# Mutating an antibody against SpoVG

Target, putative septation protein SpoVG: MEVTDVRLRRVNTDGRMRAIASITLDHEFVVHDIRVIDGNNGLFVAMPSKRTPDGEFRDITHPINSSTRGKIQDAVLNEYHRLGDTEALEFEEAGAS

Starting antibody Fv, numbered sequentially along each chain: VH: QVQLVQSGAEVKKPGSSVKVSCKASGGRIYELIISWVRQAPGQGLEWMGWIALFYGRKNYAQKFQGRVIITADESSNTAYMELNSLKSEDTAVYYCAKQARYYSERLLYVIFGPFDIWGQGTMVTVSS VL: DIVLTQTPLSLPVSLGDQASISCRSSQSLLDDDDDNLLHWYLQKPGQSPKLLIYKVSNRASGVPDRFSGSGSGTDFTLKISRVEAEDLGVYFCSQVDDDSLVTFGAGTKLELK

Computed backbone of the complex, before any changes:
């Protein structure tokens, strides 16, 4: 199983959420509402969750092993950093002109 | 019911390393939040760190950052704690423990709860 | 980091006494969700710690109703209405912060006079 696309929007909030992402698996399946969270020990990726009828939140779409978890997290965080670098380069070019 | 069984007691020399194992049963290590807590003789409890494979996260107490490595192996259903550059002050019983989890609506992610299941402990003695 | 200060460090009792143990946090543990992540453990001699009370006042499975927890913010109390011999040992409070970092109090030894 491969992550074949990541679409990510950076967010500027007072909370710890830094981005919302969607991933495409094997060119065939999309998972929405993946979040990038800024923890004290670095960024991590939270899977989609919702409140269940019993009042608890649970991840509703998630990897079932570490290999798949790692593929998704790496793909999302790599795109997060790439987008930040692109924004930084665009800002520098605008300032130079 | 989840159960945690740890490896046996170890005697180590200063400067060496120790790797303690914590085998889970009744649940998959992938889905468990496993912490390591130590207790020097006659002393209190000291949290060392946790690993939570389900969330792709691990964290260490600042005191142990750089000396402790916490890992987990899904195929053997076992968590490990390795402590490097041992000193006599590292003589302690080392526990693994499972944490509960809670979702924080304020933080918009899961935070971990109490240690609801504990291993039997592993005595590590560091002496020349 | 959040520091938990337990008092007393040693609590001598007679069987049947009421016992009260304090845990004070260096920072408020109250959040907007009203979830205080303050927990209590009992460690009997020669045993692993066991969860006693979670989230301030909820008894863990199998814990007798003579144990109760209370408090909010920075000040928390564990009470034992009538101490029994099986209650002797060291009591620890702990907290879990927003990054799931954990700290423990130094412990309170409940022992016979």

All structures and binding effects here are a prediction model's estimates, not measurements.

## Step 1

Q: Heavy Gly56, in CDR-H2, grazes target Arg69 and Gln73. Is G56S predicted to be good or bad for binding?

A: Bad. The model finds no reliable pose, and the contacts do not explain why. The starting design remains the reference.

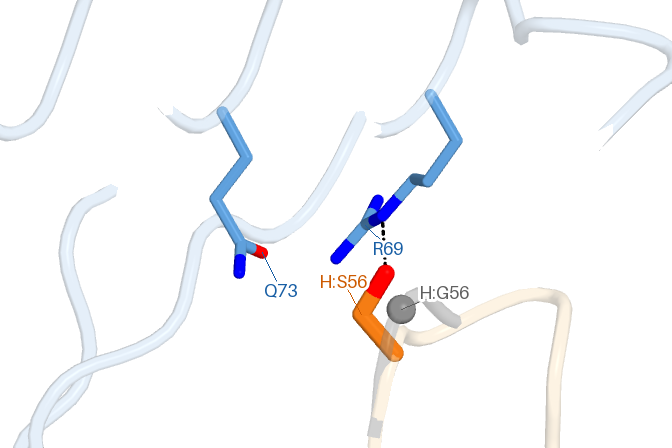
Heavy G56S by target Arg69 and Gln73, with the old side chain gray, the new orange and target residues blue. Each close-up shows one of several predicted models, with close polar atoms joined by dashes; the discussion ignores those that don't recur across predictions.

## Step 2

Q: Heavy Pro114, in CDR-H3, has no lasting target contact. Is P114D a predicted gain-of-affinity mutation?

A: Yes, modelled affinity improves, and this becomes the reference. Asp114 makes no lasting contact either, so the effect may come through loop shape.

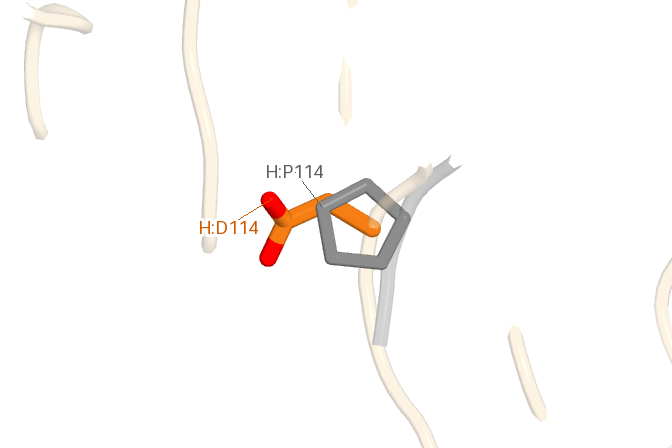
Heavy P114D, with no target residue close enough to draw.

## Step 3

Q: Heavy Phe54 lies against target Asp59 and His62, and its backbone hydrogen-bonds to Arg69. If we make F54P, do we lose predicted affinity?

A: Yes, it falls sharply. Pro54 only skims the target and the pose shifts. Heavy Tyr55 gains packing on target Phe44 and Ala46, but heavy Arg28, Tyr30 and Tyr55 lose hydrogen bonds. In this background, the ring seems to support its neighbours.

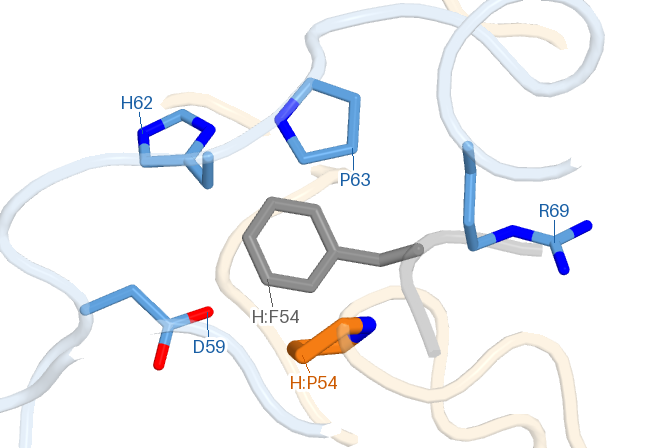
Heavy F54P near target Asp59, His62 and Arg69.

## Step 4

Q: Heavy Phe54 meets target Asp59, His62 and Arg69, heavy Tyr103 rests on target Phe57, and heavy Tyr109 touches target Arg16, Ile37 and Phe44. Do F54E, Y103E and Y109H together hurt modelled binding?

A: Yes, badly. No convincing pose emerges. Replacing large aromatics with charged or polar groups probably costs packing, though no mutation can be singled out.

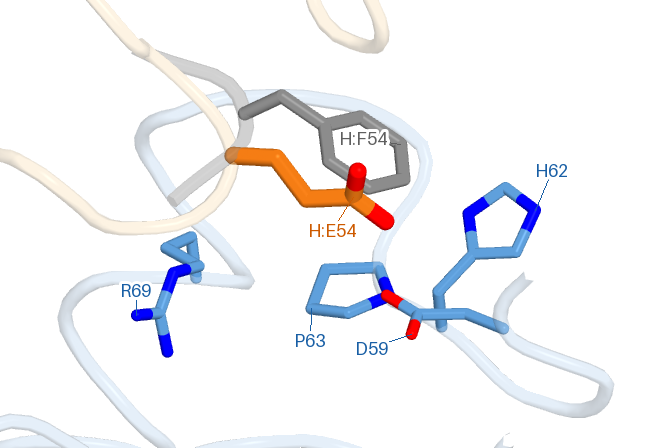
Heavy F54E near target Asp59, His62 and Arg69.

## Step 5

Q: Heavy Leu108 hydrogen-bonds through its backbone to target Arg35. Does L108K give the target a stronger predicted partner than the reference?

A: No, an equivalent one, so Leu108 stays. Lysine keeps the bond, as suits a main-chain contact.

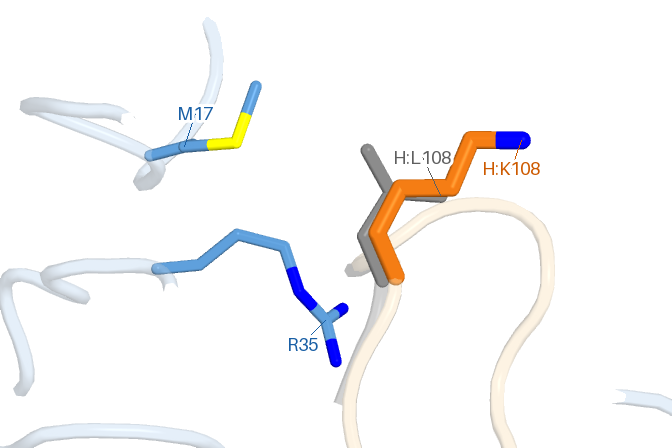
Heavy L108K beside target Met17 and Arg35.

## Step 6

Q: Heavy Asn59 hydrogen-bonds to target Asn41, heavy Tyr103 lies on target Phe57, and heavy Leu107 brushes target Arg16. Do N59D, Y103E and L107F tighten or loosen the modelled complex?

A: They loosen it greatly, leaving no dependable pose. Y103E, shared with step 4, is a suspect but is never tested alone.

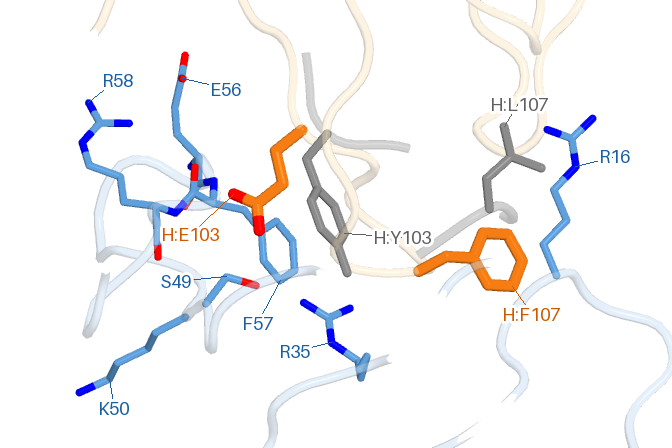
Heavy Y103E and L107F, laid onto the earlier pose, near target Arg16, Arg35 and Phe57.

## Step 7

Q: Light Asp99, in CDR-L3, forms a salt bridge with target Arg16 and both hydrogen-bonds to and presses against Asn40. Is D99G good or bad for predicted binding?

A: Bad. Glycine merely grazes Asn40, and losing the carboxylate's polar contacts is the likely cost.

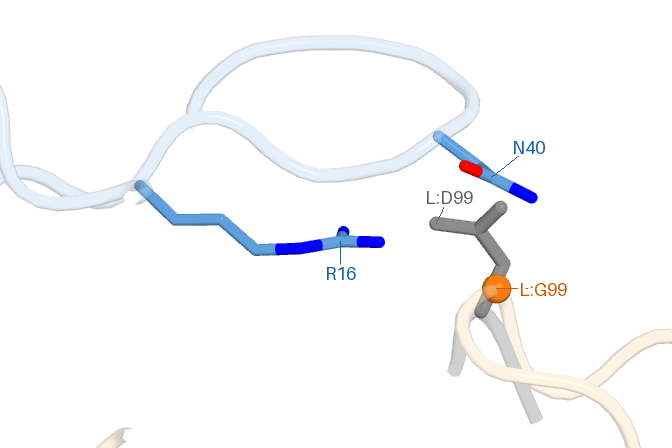
Light D99G beside target Arg16 and Asn40.

## Step 8

Q: Heavy Leu107 sits lightly against target Arg16. Does L107Y raise predicted affinity?

A: No, it reduces it. Tyr107 reaches target Gly15, but heavy Glu105 loses its packing on target Phe57. The larger ring may disturb the loop.

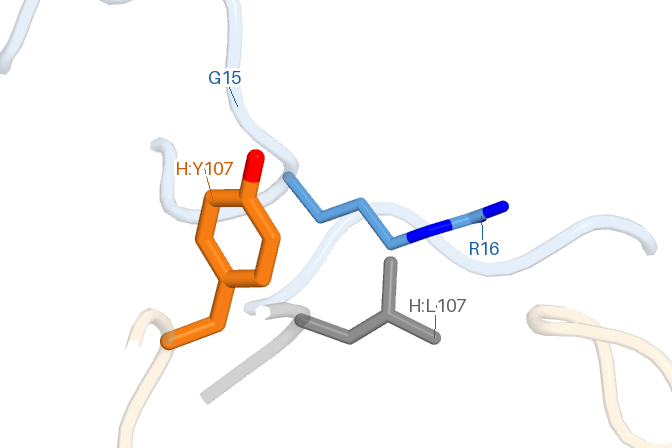
Heavy L107Y near target Gly15 and Arg16.

## Step 9

Q: Heavy Arg57, Tyr103 and Leu107 touch target Phe44, Phe57 and, faintly, Arg16, respectively. With R57W, Y103V and L107M, do we lose predicted affinity?

A: Yes, it falls steeply, with no reliable pose. Altering both partners of the target's phenylalanines may be responsible, but the effects cannot be separated.

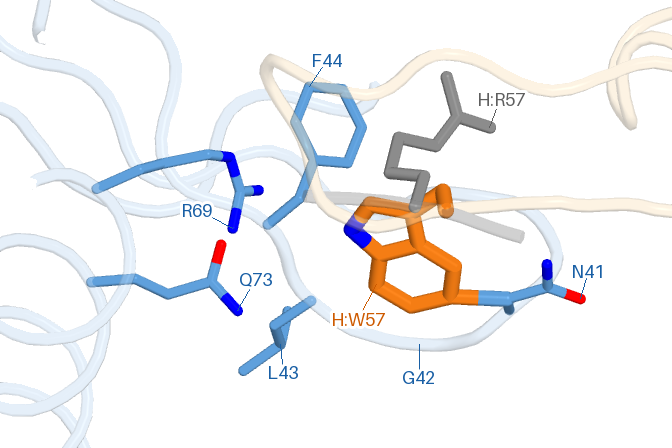
Heavy R57W near target Gly42, Phe44 and Arg69.

## Step 10

Q: Heavy Glu105 forms a salt bridge with target Arg51 and leans on Phe57. Does E105R hurt modelled binding?

A: No, it is essentially unchanged, and Glu105 stays. Arg105 places a positive charge near Arg51 without evident cost, suggesting that the bridge contributes little.

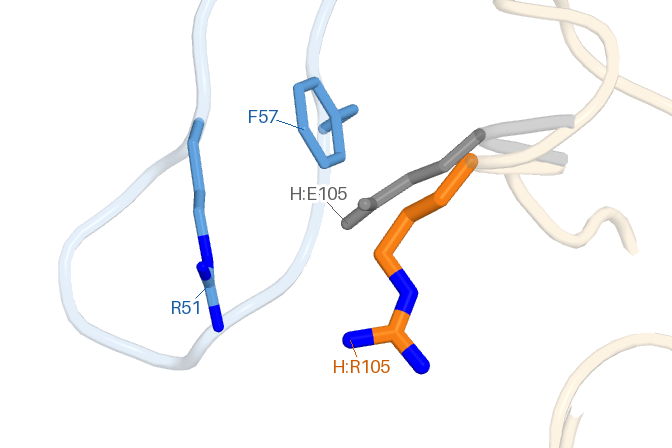
Heavy E105R by target Arg51 and Phe57.

## Step 11

Q: Heavy Phe54 meets target Asp59, His62 and Arg69, heavy Gly56 skims target Arg69 and Gln73, and heavy Val110 has no lasting contact. Do F54P, G56L and V110P make a stronger predicted partner?

A: Yes, a stronger one, which becomes the reference. Pro54 keeps the backbone bond to target Arg69, Leu56 nestles against target Ser66 and Arg69, and Pro110 covers target Ile37 and Phe44. The pose shifts: heavy Tyr30 and Glu31 engage target His62, while hydrogen bonds to the Pro63 and Ile64 backbone disappear. Since F54P alone fared poorly, the added nonpolar packing plausibly makes this arrangement work.

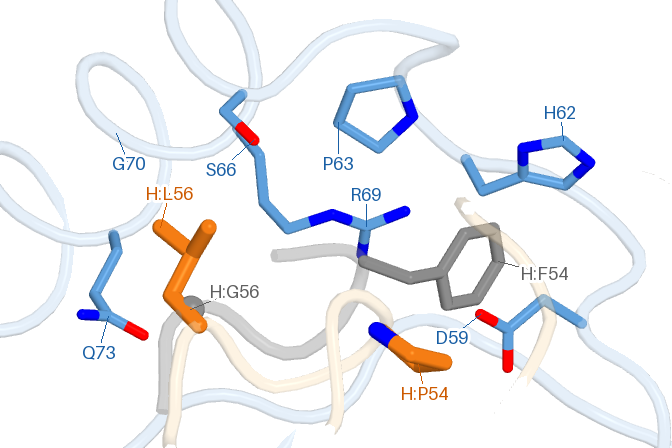
Heavy F54P and G56L near target His62, Ser66 and Arg69.

## Step 12

Q: Heavy Tyr30, in CDR-H1, rests on target His62 and Ile64. Does Y30I tighten or loosen the modelled complex?

A: Neither, so Tyr30 stays. Ile30 lies against target Ile64 and Asn65, and its backbone bonds to Arg69. Losses elsewhere, including light Asp98's salt bridge with target Arg16, may offset this.

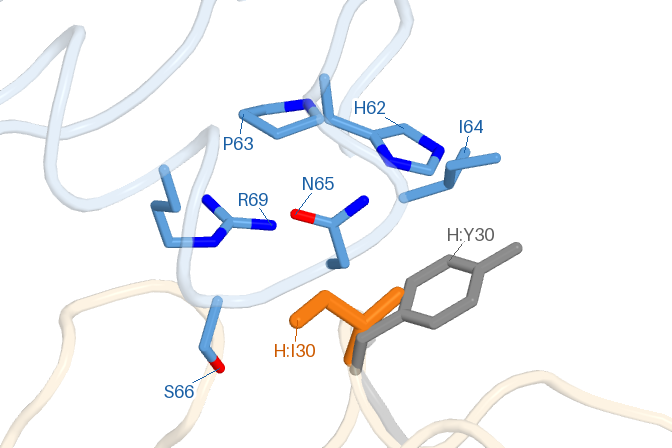
Heavy Y30I near target His62, Ile64, Asn65 and Arg69.

## Step 13

Q: The backbone of heavy Pro54 hydrogen-bonds to target Arg69. Is P54A good or bad for predicted binding?

A: Very bad. The model cannot settle on a pose. In this background, proline's rigidity may hold CDR-H2 in shape.

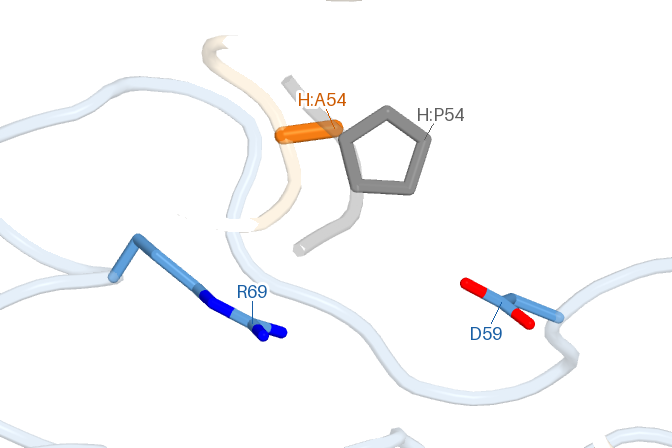
Heavy P54A near target Asp59 and Arg69.

## Step 14

Q: Heavy Tyr102 lies on target Gly55 and Glu56, heavy Pro110 covers target Ile37 and Phe44, and heavy Asp116 sits near the like-charged target Glu56. Do Y102F, P110T and D116I raise predicted affinity?

A: No, they reduce it sharply. Phe102 and Ile116 only brush the target, while Thr110 contacts target Phe57 instead of Ile37 and Phe44. Lost packing probably outweighs any relief of repulsion.

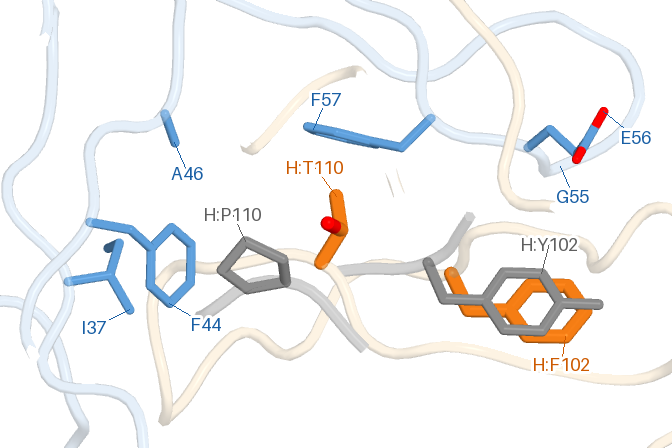
Heavy P110T and Y102F near target Ile37, Phe44, Gly55 and Glu56.

## Step 15

Q: Heavy Arg57 lies along target Phe44 and hydrogen-bonds to the Gly42 backbone. If we make R57S, do we lose predicted affinity?

A: Yes, it drops steeply. Serine holds no lasting contact, apparently being too short. Heavy Leu56 also loses target Ser66, and salt bridges from heavy Glu105 and light Asp98 vanish.

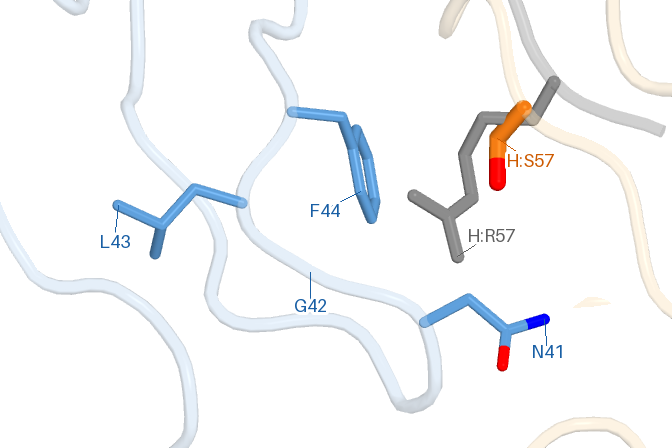
Heavy R57S beside target Gly42 and Phe44.

## Step 16

Q: Heavy Asp116 sits close to target Glu56, and both are negative. Does D116Q hurt modelled binding?

A: No, it helps, and this becomes the reference. Gln116 hydrogen-bonds to Glu56, likely turning repulsion into attraction. Heavy Leu107 also gains a main-chain bond with target Arg16.

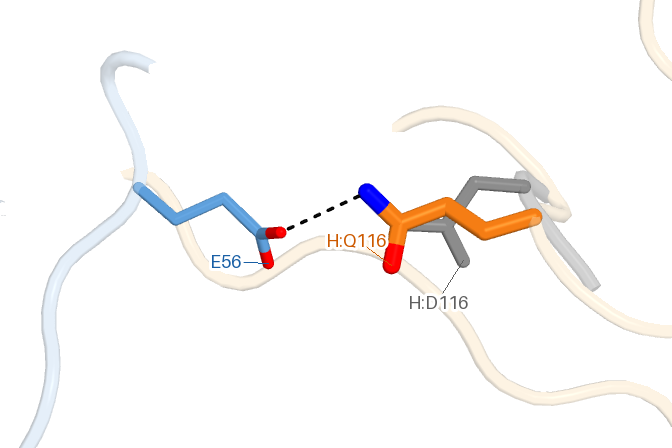
Heavy D116Q beside target Glu56.

## Step 17

Q: Heavy Leu56 meets target Ser66 and Arg69, heavy Tyr103 hydrogen-bonds to target Arg35 and rests on Phe57, and heavy Pro110 covers target Ile37 and Phe44. Do L56F, Y103R and P110A make a stronger predicted partner?

A: No, a much weaker one. Phe56 extends to target Gly70 and Gln73, but Ala110 loses contact. Arg103 bonds to target Ser49 yet brings positive charge near Arg35. Repulsion and lost packing may both contribute.

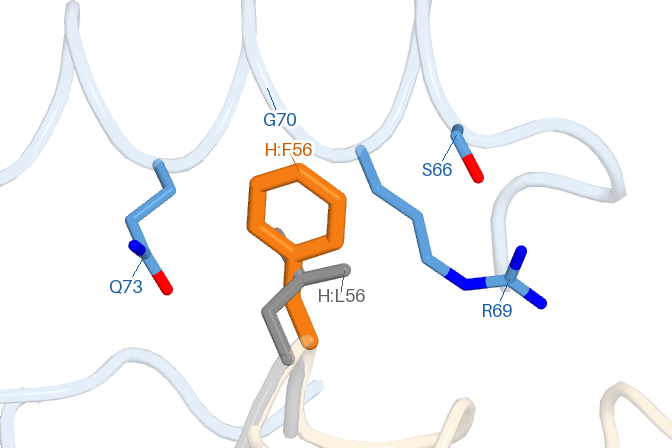
Heavy L56F against target Ser66, Arg69, Gly70 and Gln73.

## What the predictions favor

The best design is that of step 16, carrying heavy F54P, G56L, V110P, P114D and D116Q, with predicted binding far better than the start.

Final sequence: VH: QVQLVQSGAEVKKPGSSVKVSCKASGGRIYELIISWVRQAPGQGLEWMGWIALPYLRKNYAQKFQGRVIITADESSNTAYMELNSLKSEDTAVYYCAKQARYYSERLLYPIFGDFQIWGQGTMVTVSS VL: DIVLTQTPLSLPVSLGDQASISCRSSQSLLDDDDDNLLHWYLQKPGQSPKLLIYKVSNRASGVPDRFSGSGSGTDFTLKISRVEAEDLGVYFCSQVDDDSLVTFGAGTKLELK

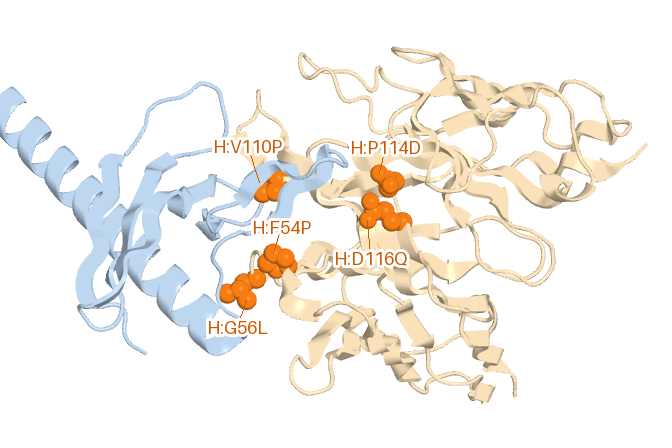
The final complex, target pale blue and binder pale orange, with mutated side chains as orange spheres.

The predictions favor covering target Ile37 and Phe44 with heavy Tyr109 and Pro110, flanked by Tyr55 and the long Arg57. Target Phe57 appears to suit aromatic heavy Tyr103, although that position changes only in combinations. By the helix bearing target Ser66 and Arg69, the model prefers rigid heavy Pro54 and nonpolar Leu56, which arrive together with Pro110.

Among polar contacts, it favors acidic light Asp99 at target Arg16 and Asn40, and neutral heavy Gln116 at target Glu56. Heavy Asp114 appears to help indirectly, while heavy positions 30, 105 and 108 tolerate the mutations tried.

The predictions argue against shortening heavy Arg57 or light Asp99, placing tyrosine at heavy 107, or changing heavy 54 on its own.